Nanobody design against a Rhodoblastus DUF2019 protein

Target, a DUF2019 domain-containing protein from an unclassified Rhodoblastus: MVIKWSQLVIPDLVQEFKQSAMTYYSACDDENFRKQKVKVKHTNKIIEALDCFGAEGRLALVPLLDDPDQGIRVVAAAFLLKRFPEQAIAALEEVRKGPTYFPRMDAWSFLDSYAKGKWCR

Starting nanobody: QVQLVESGGGLVQAGGSLRLSCAASGSISSLYKVGWYRQAPGKQRDFLAVISDEGRTDYADSVKGRFTISRDNAKNTAYLQMNSLKVEDTAVYYCAAPTEDNRFLYYWGQGTQVTVSS

Structure prediction before any mutation:
């Protein structure tokens, strides 16, 4: 199925972002490398579409830093670190201390890369 | 083709030690970050430890002080030294590593069994 991300409005893109993040971590838990790759590409396309709205696009992800799903929090934080570092760092620090392997490893890794000045998202 | 290979598991008495290895193979030119987790039958995956390419580490509270993660970049290998082993450490141990340029993608190994007897 081919989704034309550039035709979606911000609320629809946010919903697709949430679904993509949840599916990505499910694919990690299932050790499904192909599905991981598909969802990474989907998330990147959603971000590209959000960026077409200017600053308002990424700003729409900020409420996701408080989403009950830790996977949504981690992926949203990844794309908010540069623009909203205080809130994104706080969300990542919370997940980094938790028990769940893949979200914890991602949270730790993103904070490490950001602290080194290597974060480009 | 297998991308990561765990080794060093086995049967050990409680209080004993084991050293696990996670070796990259095939087309993996260098490991970026490497993590270890374990899974016992019917249980969720437990995060254990992670190490960055520069040697920065983090540990689960349950293994802090008993387990040490390390790496040898020349051999493209990470290690998990496990001391003071307990029966509850019995599980299959896995390593995972994100790809260097695709931080959201992971390589996995097949796992190595660790059995701790009382």
């Amino acid at each position: 199925m081919v989704i034309k991300w550039s035709q979606l409005v911000i609320p629809d893109l946010v919903q697709e972002f949430k679904q993509s993040a949840m599916t990505y971590y499910s694919a990690c838990d299932d050790e499904n490398f192909r599905k991981q790759k598909v969802k990474v590409k989907h998330t990147n396309k959603i971000i590209e579409a959000l960026d077409c709205f200017g600053a308002e696009g990424r700003l729409a992800l900020v409420p996701l830093l408080d989403d009950p799903d830790q996977g949504i929090r981690v992926v949203a934080a990844a794309f908010l670190l540069k623009r909203f570092p205080e809130q994104a760092i706080a969300a990542l620090e919370e997940v980094r201390k938790g028990p769940t392997y893949f979200p914890r490893m991602d949270a730790w890794s993103f904070l490490d890369s950001y602290a080194k000045g290597k974060w480009c998202r | 083709q297998v991308q990561l290979v765990e080794s060093g598991g086995g049967l050990v008495q409680a209080g004993g030690s084991l050293r696990l290895s996670c070796a990259a193979s095939g087309s993996i030119s260098s490991l970026y970050k490497v993590g270890w987790y374990r899974q016992a039958p019917g249980k969720q995956r437990d995060f254990l430890a992670v190490i960055s390419d520069e040697g920065r580490t983090d540990y689960a509270d349950s293994v802090k002080g008993r387990f040490t993660i390390s790496r040898d970049n020349a051999k493209n290998t990470a290690y998990l030294q496990m001391n003071s082993l307990k029966v509850e450490d019995t599980a299959v141990y896995y390593c995972a590593a994100p790809t260097e340029d695709n931080r959201f993608l992971y390589y996995w190994g097949q796992g190595t069994q660790v059995t701790v007897s009382s």

Numbering is sequential along each chain, not a standard antibody scheme. All structures here are modelled, and each reported effect reflects a computed assessment of the interface, not a measurement.

The site is mostly helical. The nanobody's CDR1 and CDR2 face target W108, D112 and K116, while its CDR3 reaches across target M105 and D106 into a hydrophobic pocket lined by target Y24, V40, F79 and F110. Its framework meets target E31, Y101 and F102. Substitutions are all in the nanobody and are made on the template, the best design so far, against which each mutant is compared.

1. K33H/S52R/R56K weakens predicted binding. In the starting nanobody, K33 of CDR1 and R56 of CDR2 both form salt bridges with target D112, and both bridges disappear. The new R52 supplies one, but also brings positive charge near target K116. That exchange may be a poor trade, though the three effects cannot be separated.

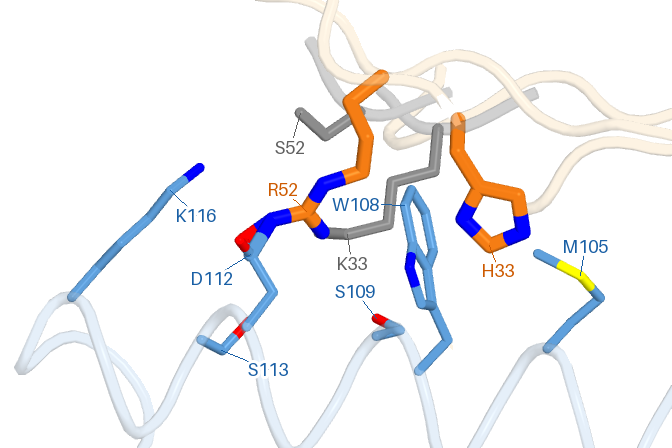
K33H and S52R near target W108, D112 and K116, with old side chains gray, new ones orange and target residues blue. Throughout, dashed lines are the polar contacts of just the one model drawn; the discussion ignores those that don't recur across predictions.

2. With S52D, predicted binding is weaker. The small CDR2 serine rests against target W108; aspartate gives up that contact and sits close to target D112. Repulsion between the two carboxylates is a likely cause.

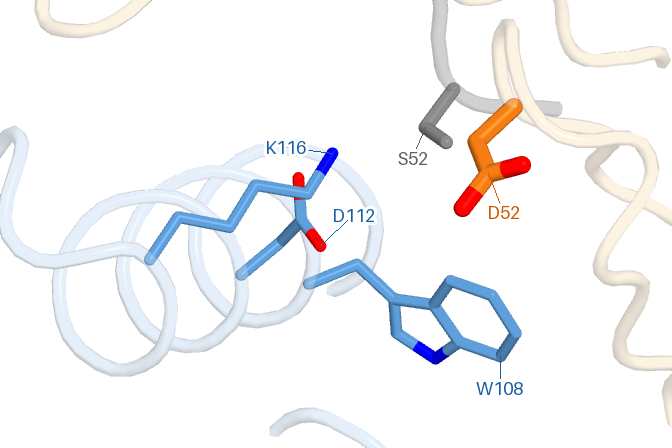
S52D with target W108, D112 and K116.

3. K33L/D58Q/Y106F gives weaker predicted binding. Leucine keeps the packing on target W108 and S109 but cannot pair with target D112. In CDR2, Q58 replaces salt bridges to target R96 and R104 with a hydrogen bond to the latter. In CDR3, F106 lacks the hydroxyl that bonded to target D106. Each substitution removes a polar interaction, and any could contribute.

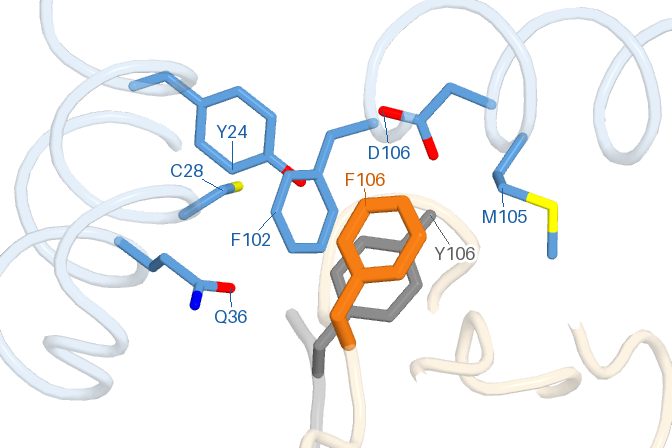
Y106F with target C28, F102, M105 and D106.

4. For E54K/F104T, binding is predicted to be weaker. The nanobody's F104 fills the hydrophobic pocket, whereas threonine keeps the backbone hydrogen bond to target Y24 but packs only against target F110. Reversing the charge at CDR2 position 54 also ends a salt bridge with target K116. Both losses plausibly matter.

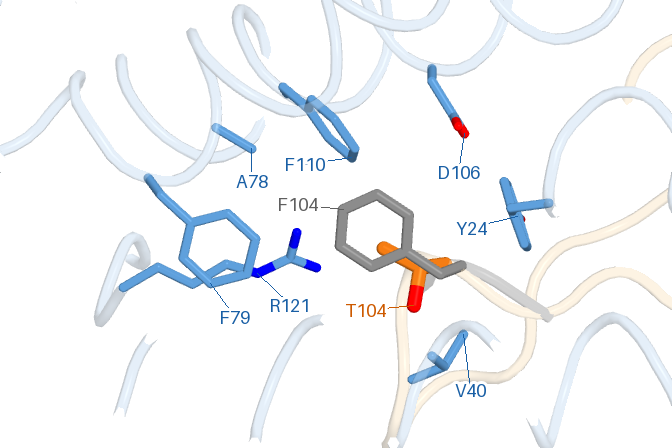
F104T among target Y24, V40, F79 and F110.

5. K33Y/D101V/Y106R strengthens predicted binding and becomes the template. Y33 retains lysine's packing and trades its salt bridge for hydrogen bonds to target D112 and the backbone of target S109 and S113. In CDR3, V101 meets target W119 where aspartate had no lasting contact, and R106 forms a salt bridge with target D106. The gain belongs to the three together.

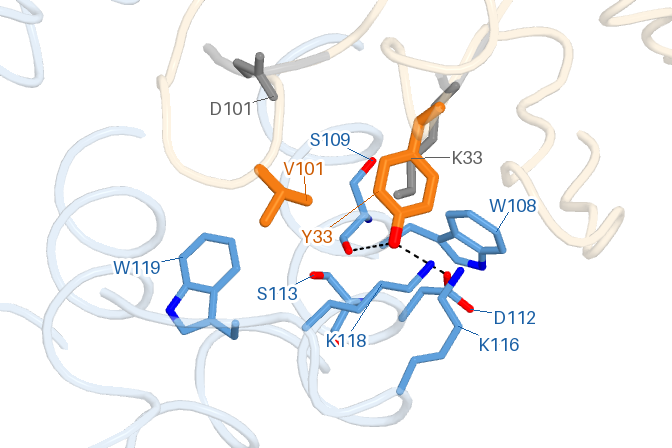
K33Y and D101V with target S109, D112, S113 and W119.

6. P98E/T99V/V101T, all in CDR3, leaves predicted binding about the same. E98 exchanges proline's contact with target M105 for a hydrogen bond to target S109, while approaching the like-charged target D106. V99 loses threonine's hydrogen bonds to target Y24 and D106, and T101 leaves target W119. The contacts do not explain why these losses cost so little. The template stays.

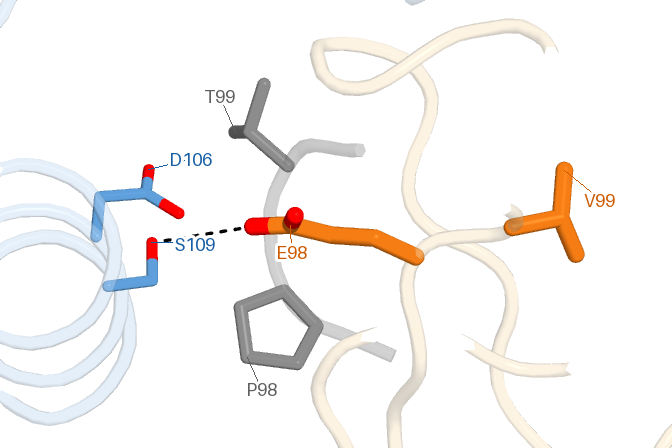
P98E and T99V near target D106 and S109, with the old binder laid onto the new pose.

7. P98L makes predicted binding stronger and is carried forward. Proline and leucine both lie against target M105, so no new contact accounts for the gain. Leucine may fit the methionine better, or removing proline's backbone constraint may let CDR3 settle more comfortably.

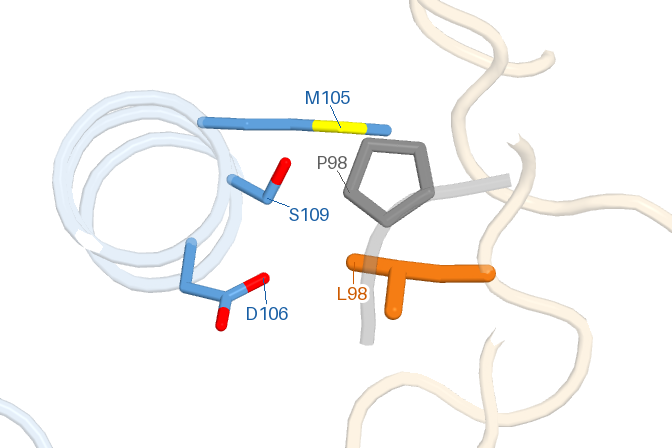
P98L beside target M105, D106 and S109.

8. R103Q/R106L yields stronger predicted binding and is the new template. CDR3 position 103 is only loosely engaged before and after. L106 gives up the salt bridge with target D106, packs against that residue and target M105, and hydrogen bonds through its backbone to target Y24 as well as Q36. Framework Y37 also gains contacts with target F102 and M105. A compact nonpolar side chain may let these surfaces fit more closely.

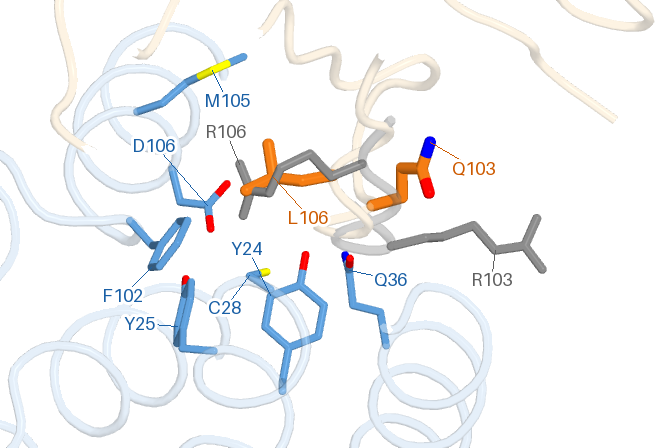
R106L and R103Q, shown with target Y24, Q36, M105 and D106.

9. T57R makes no appreciable difference to predicted binding and is not kept. Either residue at this CDR2 position only grazes target W108, and the added charge finds no partner.

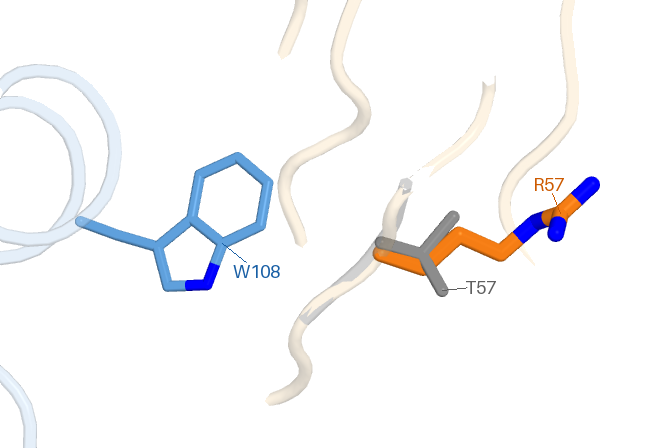
T57R next to target W108.

10. Under Y33F/Y59W, predicted binding is much weaker. Phenylalanine preserves the packing on target W108, S109 and D112 but loses all of tyrosine's hydrogen bonds. The nanobody's Y32 picks up similar bonds, apparently without compensating. CDR2 position 59 hardly reaches target R104 in either form, which makes the missing hydroxyl the likelier cause, although the bulkier tryptophan is not cleared.

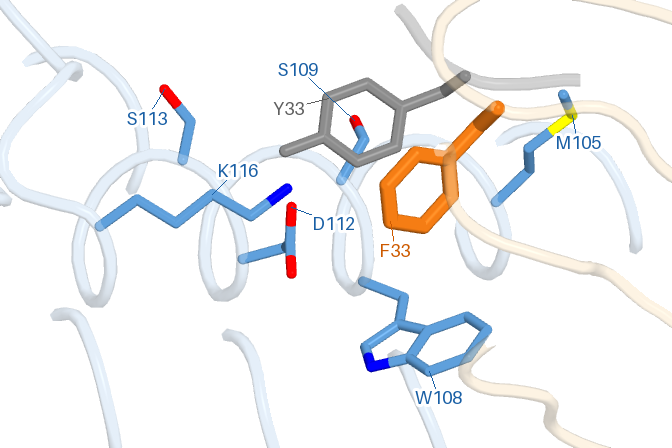
Y33F with target W108, S109, D112 and S113.

11. L98N weakens predicted binding. In this template, leucine lightly touches target M105, D106 and S109, and asparagine only brushes the last of these. Contacts also shift in the framework. The polar amide may be a poorer neighbour for methionine, but the direct contacts are too faint to settle this.

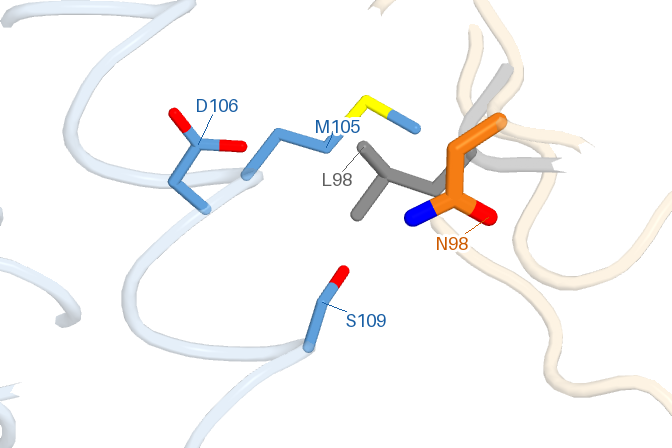
L98N near target M105, D106 and S109.

12. Y33K/L105Q has weaker predicted binding. Lysine restores the salt bridge with target D112 and hydrogen bonds to target S109 and S113. In CDR3, glutamine keeps leucine's contacts with target F33, Q36, K37 and V40 and adds a backbone hydrogen bond to target K37. The contacts alone would not suggest a loss; shedding an aromatic ring or partly burying an amide may be responsible.

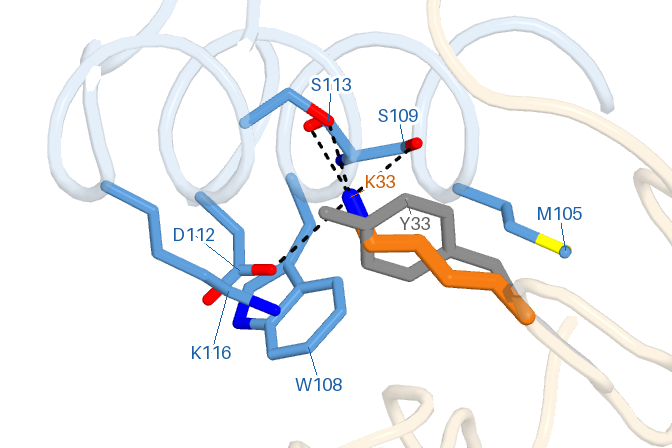
Y33K with target W108, S109, D112 and S113.

13. With A97L/F104D/Y107A in CDR3, predicted binding is far weaker. D104 retains only target V40 among the pocket contacts and loses the backbone bond to target Y24. A107 no longer reaches target F33, and L97 loses alanine's faint contact with target M105. Replacing the pocket's aromatic ring with a charge is probably the largest cost.

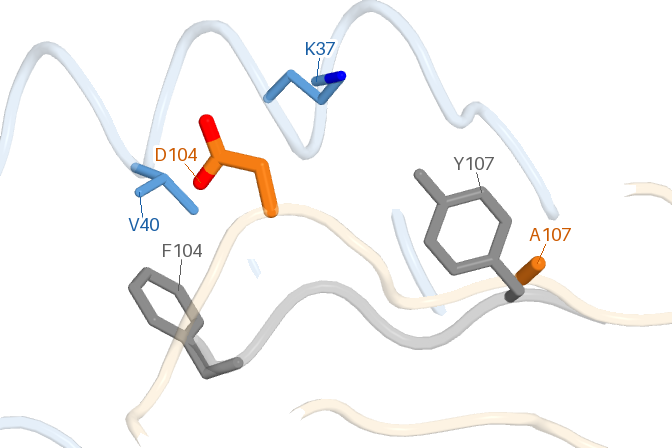
F104D and Y107A near target K37 and V40, with the old binder laid onto the new pose.

14. S52T/F104H greatly weakens predicted binding. Threonine meets target W108 as serine does. Histidine keeps contact with target F110 and hydrogen bonds to target D106, but no longer packs on target Y24, V40, T43 or F79. This suggests that a polar ring cannot stand in for phenylalanine, though the substitution is not tested alone.

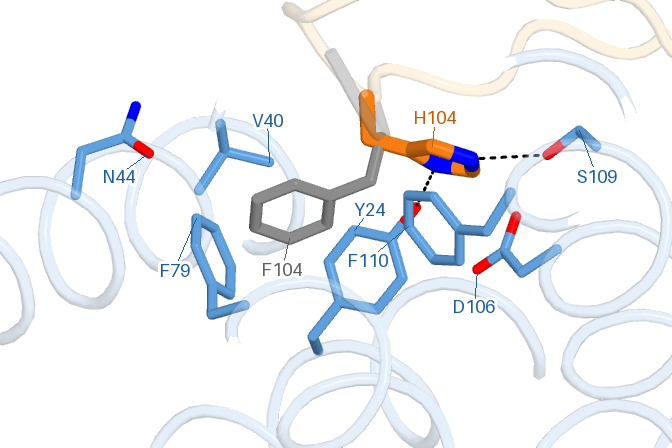
F104H among target Y24, V40, F79, D106 and F110.

15. For Y107M, predicted binding is weaker. Both side chains lie against target F33. A flat, rigid ring presumably pairs better with that phenylalanine than flexible methionine does.

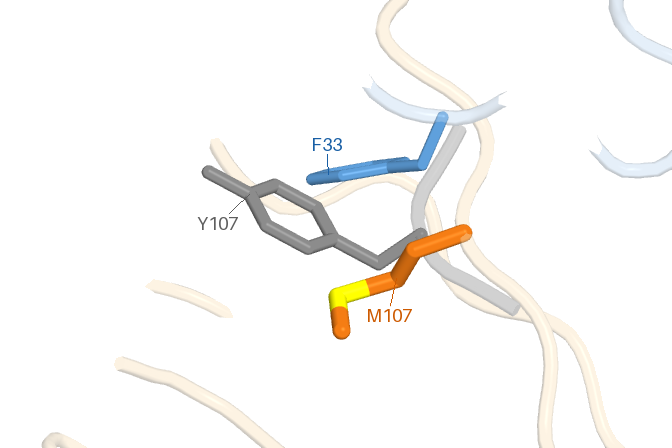
Y107M against target F33.

16. F104V makes predicted binding much weaker. Valine touches target A78, F79, F110 and W119, but loses target Y24, V40 and T43, along with the backbone hydrogen bond. This single substitution shows the position's importance directly. Hydrophobicity alone seems insufficient: the pocket appears to need phenylalanine's size and shape too.

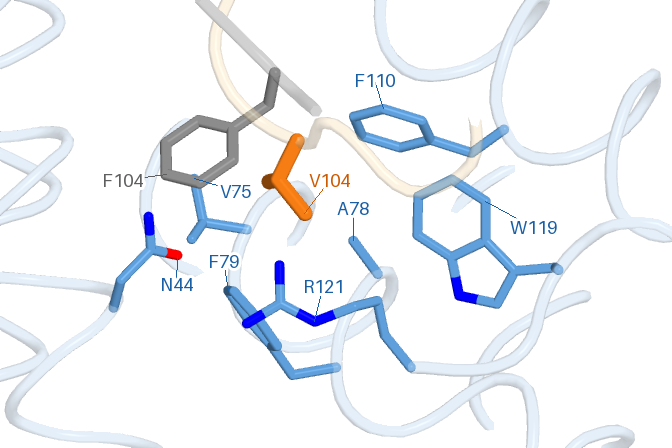
F104V with target A78, F79, F110 and W119.

17. L106R gives weaker predicted binding. Arginine regains its salt bridge with target D106 but loses leucine's packing on target M105, and framework Y37 loses its hydrogen bond to target F102. This reversal isolates one half of mutant 8 and supports leucine's part in that gain. Close packing seems worth more here than a charge pair.

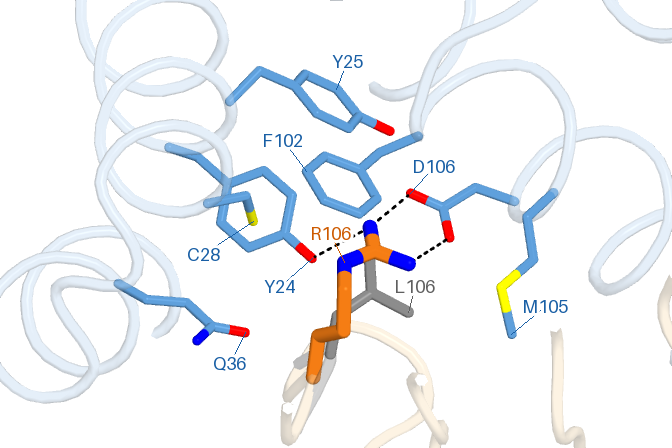
L106R with target Y24, Q36, F102, M105 and D106.

18. With L98I, predicted binding is essentially unchanged, so leucine stays. Isoleucine packs against target M105, which leucine touches lightly. The two similarly sized aliphatic side chains appear interchangeable here.

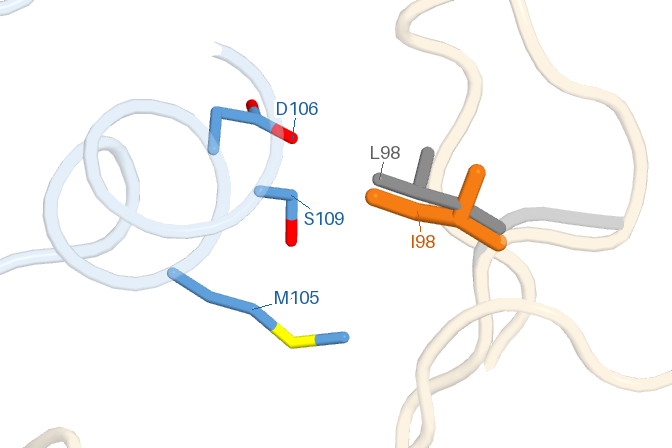
L98I beside target M105, D106 and S109.

19. E54D/V101E leaves predicted binding about level and is not adopted. Where E54 only skirts target K116 and K118, D54 forms a salt bridge with the former but also approaches target D112. E101 loosens valine's contact with target K118 without forming a salt bridge. Small gains and losses may cancel.

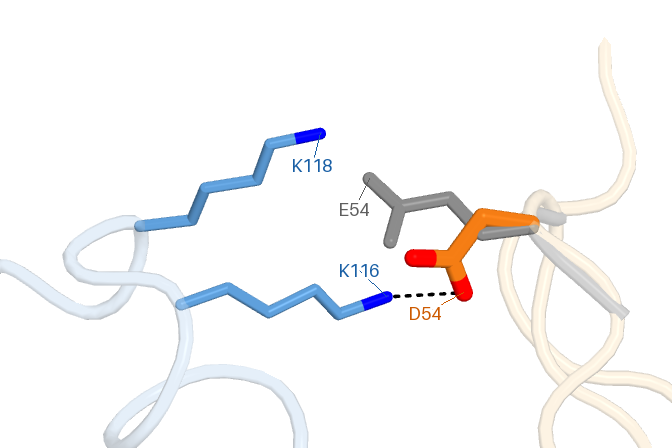
E54D near target K116 and K118.

The best design is mutant 8, which carries K33Y/P98L/D101V/R103Q/Y106L relative to the start. Its predicted binding is much stronger than the starting nanobody's, and its interface is modelled with confidence.

Final nanobody: QVQLVESGGGLVQAGGSLRLSCAASGSISSLYYVGWYRQAPGKQRDFLAVISDEGRTDYADSVKGRFTISRDNAKNTAYLQMNSLKVEDTAVYYCAALTEVNQFLLYWGQGTQVTVSS

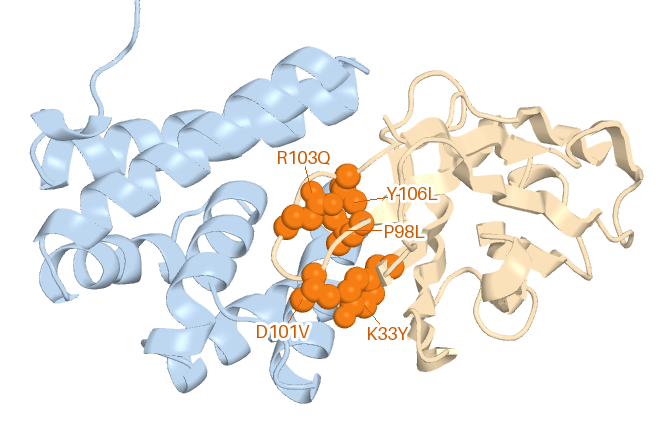
The final complex, with the target pale blue, the binder pale orange and side chains that differ from the start as orange spheres.

Against this target, the predictions favor a nonpolar CDR3 anchored by phenylalanine at 104, in the pocket formed by target Y24, V40, T43, F79 and F110. Every mutant with a smaller, polar or charged residue there is predicted to bind more weakly. Nearby, they favor leucine over arginine at 106 despite the neighbouring target D106, tyrosine at 107 against target F33, and leucine or isoleucine at 98 beside target M105. Leucine at 105 is also worth keeping, though its only replacement comes with a second substitution.

On the CDR1 and CDR2 side, the favored arrangement is tyrosine at 33, both packing and hydrogen bonding along target W108 to S113, with serine at 52 and salt bridges from R56 to target D112 and from D58 to target R96 and R104. The evidence for positions 33, 56 and 58 comes from combined substitutions. Positions 57 and 101 appear tolerant. The predictions argue against an acid at 52 next to target D112, against underfilling the pocket, and against giving up nonpolar packing just to add a hydrogen bond or salt bridge.